# Nanobody variants against a Streptomyces glyoxalase

The target was a glyoxalase from Streptomyces: MTILKTYARLWSDDLDRALPLLEELTGEQPHLRMAFEEVALAAIGDFLVIAGPAEERARYGHGSATVVVDDLDALLTTLAYAGAVITTPATPGPTGRFLYARHADGTEIEYVEWTPELVRRIIRP

The starting nanobody, numbered sequentially rather than by an antibody scheme, was: EVQVVESGGGLVQPGGSLRLSCAASGFSDTDIILFIGWYRQAPGNQHERVAIIFLGGSTLYPDSVKGRFTISRDNAKNTGYLQMNSLKSEDTAVYYCATSILDTGGTMTTYWGQGTQVTVSS

The predicted pose of the binder on its target:
Amino acid sequence: MTILKTYARLWSDDLDRALPLLEELTGEQPHLRMAFEEVALAAIGDFLVIAGPAEERARYGHGSATVVVDDLDALLTTLAYAGAVITTPATPGPTGRFLYARHADGTEIEYVEWTPELVRRIIRP
Amino acid sequence: EVQVVESGGGLVQPGGSLRLSCAASGFSDTDIILFIGWYRQAPGNQHERVAIIFLGGSTLYPDSVKGRFTISRDNAKNTGYLQMNSLKSEDTAVYYCATSILDTGGTMTTYWGQGTQVTVSS
């Protein structure tokens, strides 16, 4: 099991208001930009901006980071051994399967296994 | 220009079956269909997702149709299908296909068909 990418999560009402500063700070354009079920997302540098009304954003997670892994099932085994609690079970989404886990120290993280096609296109182009 | 075209709607009696098709065209061969989804809207109601299938083949269904509806996709034909069995009067709605396409720049755009009517009536 390998971590492919780690994103710090940022929250906003609107992607277009959040992105200009991040574009300046990173010197990059978003490498992923999408909307799914009333939440818009943009991945830029090592940031993931989650945008939408506060109520909608809160429904889609409370974690501080999104971690892209190459094997979510192997990750589940490691999390279980370490005493983490799965707070959202593995669920399919537009980029792949994701879950939320709360570590023993209270930290909550979204773990996602992107499809091989998305990994090739975005992480290993 | 990207086009999404639904077909297969019609009138059916309770307990009957219909198969809807959703054909997507007009996008680059380097673009990727991330998901195909079926949504429905009856008069006076909000849109309801009734099935979604993702690139890897995973599916989601709400409880209202689980066990009765099956979504599938044929990636070679860029086409999604919704098999609807054991239809009930409550399934009467206009059914819309959504096809979400990721371009080479990383932007996902969702394209909608114009809808196909399904009517379940004795």

All structures and outcomes here were computed, and none was confirmed by experiment.

Mutant 1. Against the starting sequence, the G106E variant lost heavily on predicted affinity. G106, in the binder's CDR3 loop, made a backbone-to-backbone hydrogen bond with target R33. Glutamate kept that bond, packed against target R121 and I122, and formed a salt bridge with R121, while binder L55 lost contact with target T115. These mostly favorable-looking changes did not explain the drop, and the swap was discarded.

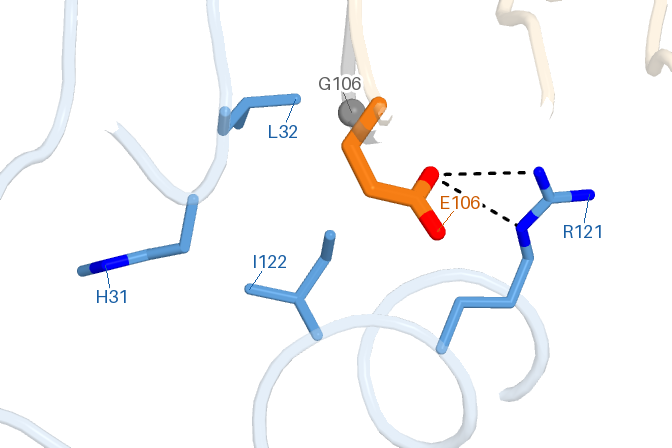
G106E is shown with the old residue in gray, the new one in orange and target H31, L32, R121 and I122 in blue. Dashes in these pictures mark polar contacts in a single prediction; the text counts only contacts that most of the models share.

Mutant 2. When M108V was applied in CDR3, binding was predicted to strengthen. Methionine had lain against target M34 and A35. Valine kept the M34 contact and the backbone hydrogen bond to target R33 but gave up A35, and binder L55 again left target T115. Valine's short, β-branched side chain favors an extended backbone, which may have suited pairing with this target strand. This mutant became the parent sequence, the base for further swaps.

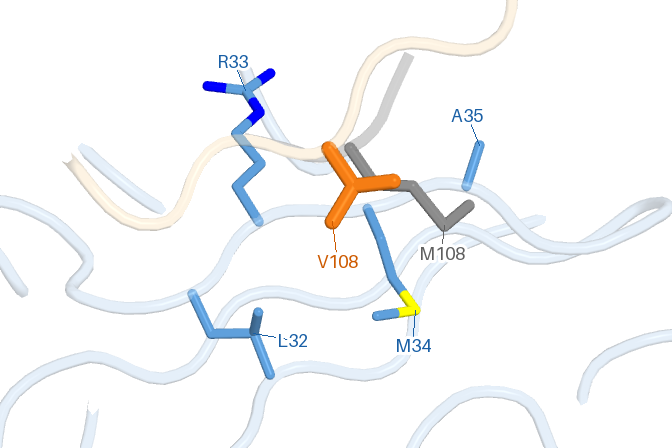
M108V is shown beside target L32, R33, M34 and A35.

Mutant 3. Carrying D103L, G106D and V108Q in CDR3, the binder was greatly impaired in modelled binding relative to the parent sequence. L103 made a backbone hydrogen bond to target R121, which D103 had only grazed in the parent. D106 added a salt bridge to target R121 and contact with I122, Q108 added a hydrogen bond to the backbone of target A35, and binder L55 regained target T115. No single swap could be blamed, although the acid at 106 recalled mutant 1. None was kept.

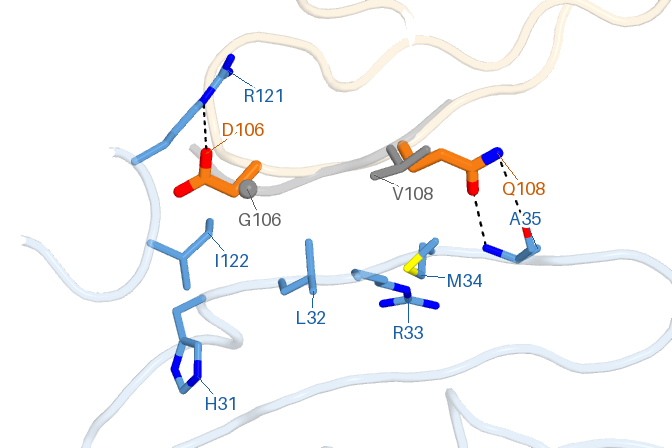
G106D and V108Q are shown with target H31 through A35, R121 and I122.

Mutant 4. The D29S variant tied with the parent sequence on predicted affinity. Neither aspartate nor serine at this CDR1 position held a lasting contact with the target, which probably explained why removing the charge mattered so little. The parent sequence stayed as it was.

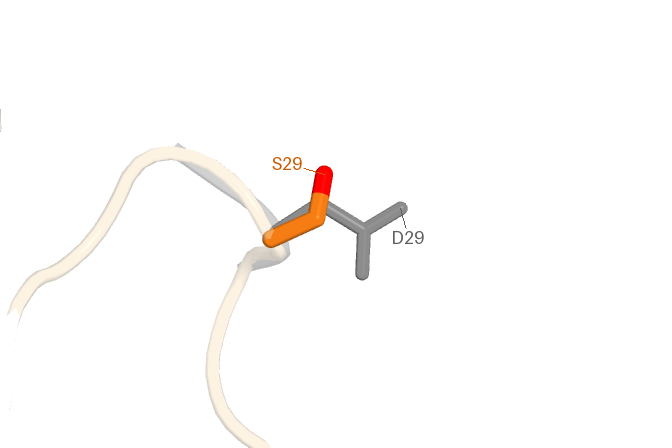
D29S is shown with no target residue near enough to draw.

Mutant 5. With G106I applied, the hold on the target was expected to weaken sharply. Isoleucine preserved the backbone bond to target R33 and added packing against P30, H31 and L32, but binder I32 lost its contact with target R121. A bulky residue in place of glycine may have shifted how this parent sat on the target, at a cost the new packing did not repay. Glycine was retained.

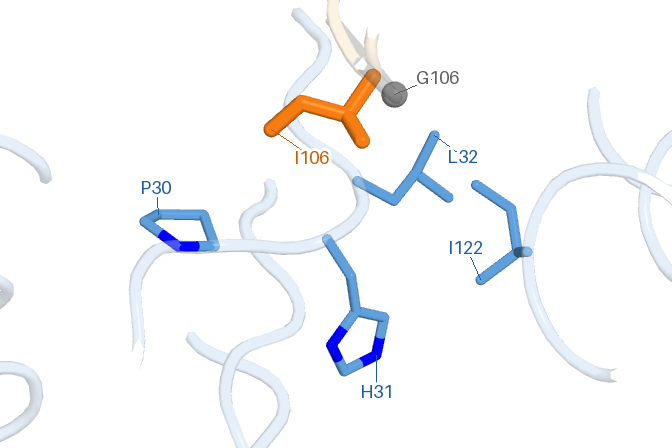
G106I is shown with target P30, H31, L32 and I122.

Mutant 6. Carrying D29S and I32L in CDR1 and S100G in CDR3, the binder improved on the parent sequence in predicted binding. Positions 29 and 100 made no stable target contact before or after. Binder I32 had touched target E117 and R121, whereas leucine touched only R121, and binder F35 lost target P94. The contacts did not account for the gain. D29S alone had been neutral, which pointed toward the other swaps or the combination without isolating a cause. All three entered the parent sequence.

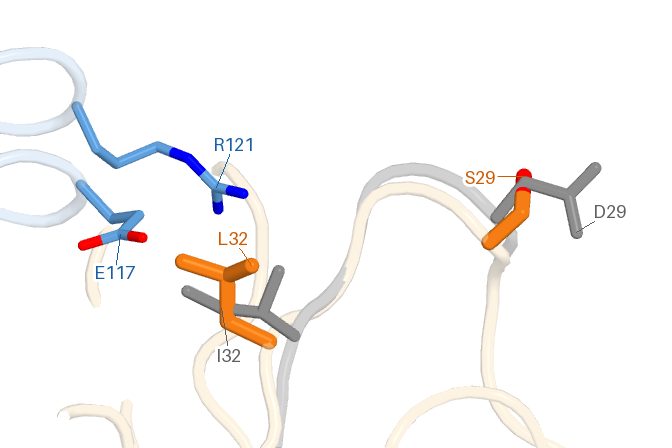
I32L and D29S are shown with target E117 and R121.

Mutant 7. Against the new parent sequence, the F54T variant lost by a wide margin on computed affinity. The ring of F54, in CDR2, had rested against target F36, P92, G93 and P94, while threonine merely brushed target G93 and G96. Contacts appeared elsewhere, from binder L34 and F35 to target P94 and from binder L60 to target T91, but they did not compensate. Aromatic rings pack well against prolines and other rings, and a small polar side chain probably could not cover this patch. F54 stayed.

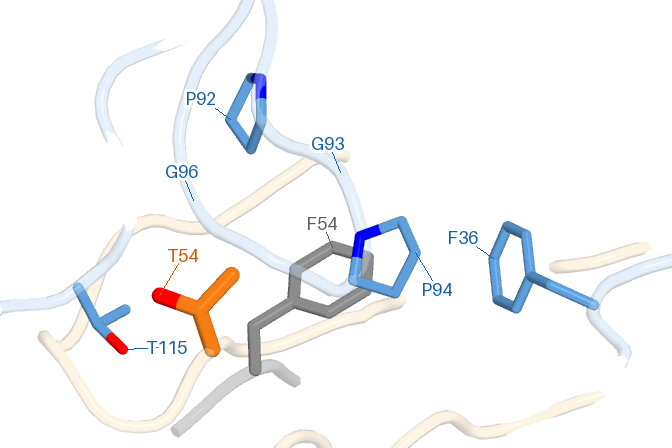
F54T is shown with target F36, P92, G93, P94, G96 and T115.

Mutant 8. When T107V was applied in CDR3, binding was predicted to remain about the same. Both residues barely reached target R33, so trading a hydroxyl for a methyl group probably changed little at the interface. Binder L32 picked up a contact with target E117 without evident benefit. The swap was not carried forward.

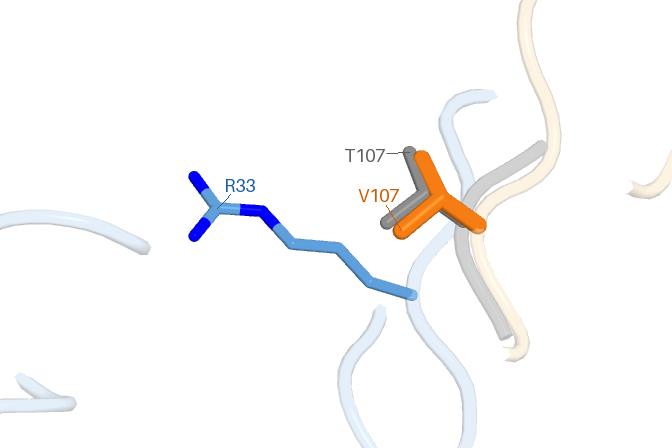
T107V is shown beside target R33.

Mutant 9. With S58G in CDR2, the binder was improved in modelled binding over the parent sequence. Serine had packed against target P92, and glycine only skimmed it, so added contact could not be the reason. Glycine may have eased the local backbone or removed a hydroxyl poorly suited to the nonpolar proline ring. The swap joined the parent sequence.

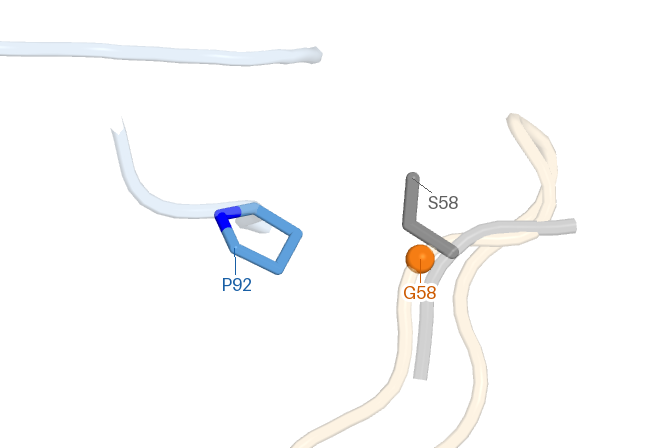
S58G is shown beside target P92.

Mutant 10. The F35Y variant drew level with the parent sequence on predicted affinity. Either ring at this CDR1 position lay against target F36, and the added hydroxyl gained no target partner. The aromatic contact common to both seemed to be sufficient, and phenylalanine was retained.

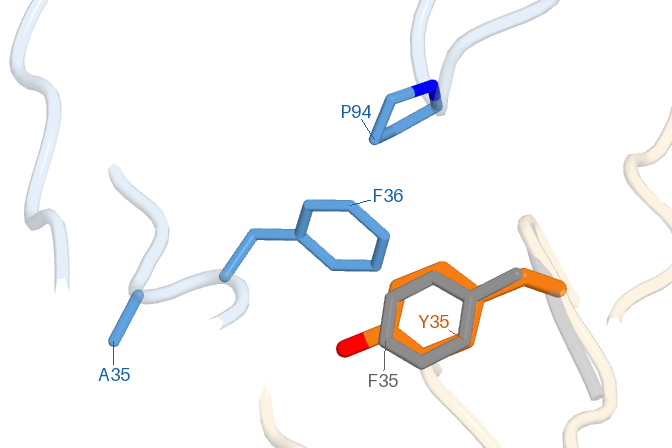
F35Y is shown with target A35, F36 and P94.

Mutant 11. When V108Y was applied, binding was expected to weaken greatly. Tyrosine kept the backbone bond to target R33 and the packing against M34, and it also reached A35. Elsewhere, binder L32 gained target E117 and binder L102 gained target L32, while the binder's framework residue R49 stopped packing against target E37. The large ring may have pushed the binder into a poorer fit, consistent with valine's earlier advantage over the longer methionine. V108 stayed.

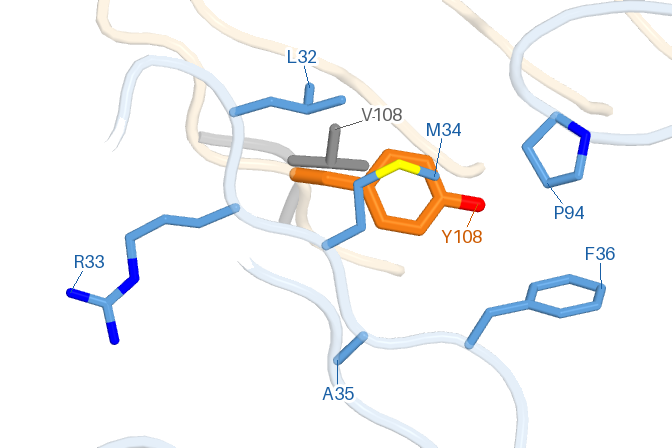
V108Y is shown with target L32 through F36 and P94.

Mutant 12. Carrying G106I, now on the updated parent sequence, the binder was essentially unchanged in predicted binding. Isoleucine kept the backbone bond to target R33 and lay against H31 and L32. Unlike in mutant 5, it did not pack against target P30, and no contact was lost elsewhere. The parent had since acquired D29S, I32L, S100G and S58G, so the cost of bulk at 106 apparently depended on the surrounding sequence. The swap was not kept.

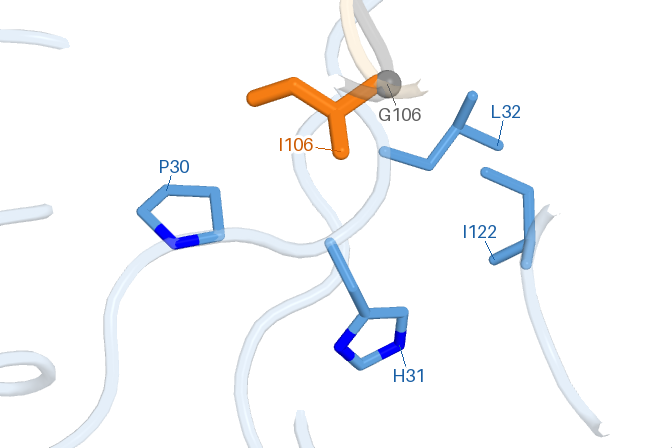
G106I is shown with target P30, H31, L32 and I122.

Mutant 13. Against the parent sequence, the G105F variant tied on computed affinity. Glycine at this CDR3 position made only glancing contact with target P30 and H31, and phenylalanine did no more. The ring apparently found no surface to settle against, and glycine remained.

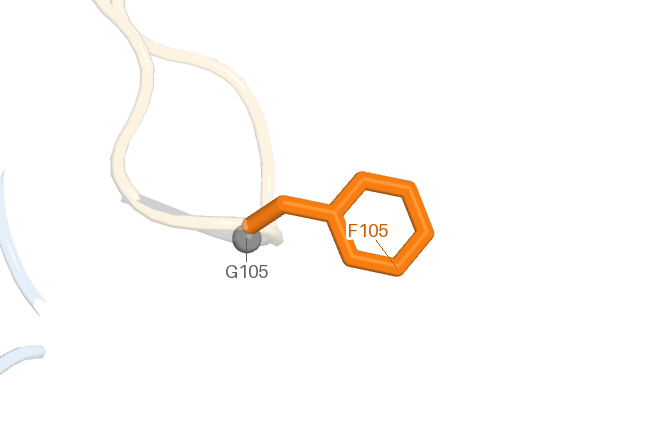
G105F is shown with no target residue close enough to draw.

Mutant 14. With T59N applied in CDR2, modelled binding held steady. Threonine and asparagine each just grazed target P92, suggesting a peripheral position where one small polar residue could stand in for another. The parent sequence was left alone.

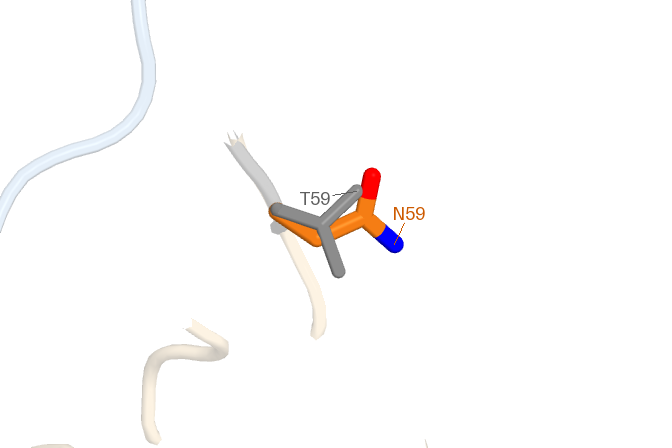
T59N is shown with no target residue within drawing range.

Mutant 15. Carrying G105Y, the binder was about equal to the parent sequence in expected binding. Like glycine and phenylalanine, tyrosine scarcely met target P30 and H31, which again suggested that a side chain here contributed little. The swap was not adopted.

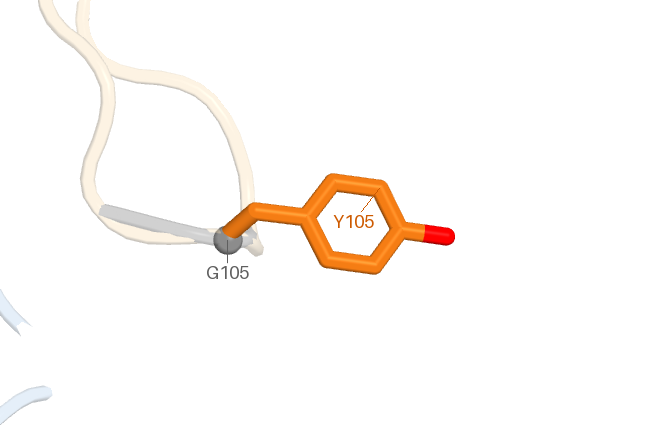
G105Y is shown with no target residue near enough to include.

The best design overall was mutant 9, which carried D29S, I32L, S58G, S100G and M108V. Its interface was modelled with confidence, and its predicted binding was far better than that of the start.

Its sequence was: EVQVVESGGGLVQPGGSLRLSCAASGFSSTDLILFIGWYRQAPGNQHERVAIIFLGGGTLYPDSVKGRFTISRDNAKNTGYLQMNSLKSEDTAVYYCATGILDTGGTVTTYWGQGTQVTVSS

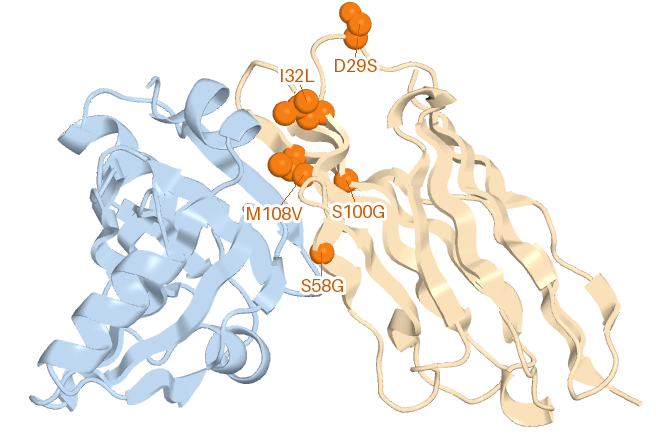
The final complex is shown with the target in pale blue, the binder in pale orange and the side chains that differ from the start as orange spheres.

For this target, the predictions favored a nonpolar binder surface over target F36 and P92 through P94. Binder F54 spanned that patch and gave the clearest case for a large aromatic side chain. Beside it, binder I52 and an aromatic residue at 35, either phenylalanine or tyrosine, met target F36, while binder L60 met target P92. Glycine was preferred to serine at 58.

The predictions also favored a CDR3 whose backbone paired with target R33 through positions 106 and 108, with a compact valine at 108 against target M34 and glycine as the safest choice at 106. In the final model, target E37 received a hydrogen bond from binder Y39 and a salt bridge from binder R49. On the target's helix, R121 met the backbones of binder T30 and D103 and the side chain of binder L32, while E117 met binder L55. None of these supporting positions was varied alone, and L32 and G100 were favored only as part of a group.

The changes to avoid, by these predictions, were shrinking F54 to a small polar residue, placing a large ring at 108 and putting an acid at 106, even though it formed a salt bridge with target R121. The single swaps at binder positions 29, 59, 105 and 107 made little difference, and extra contacts alone were a poor guide to predicted affinity.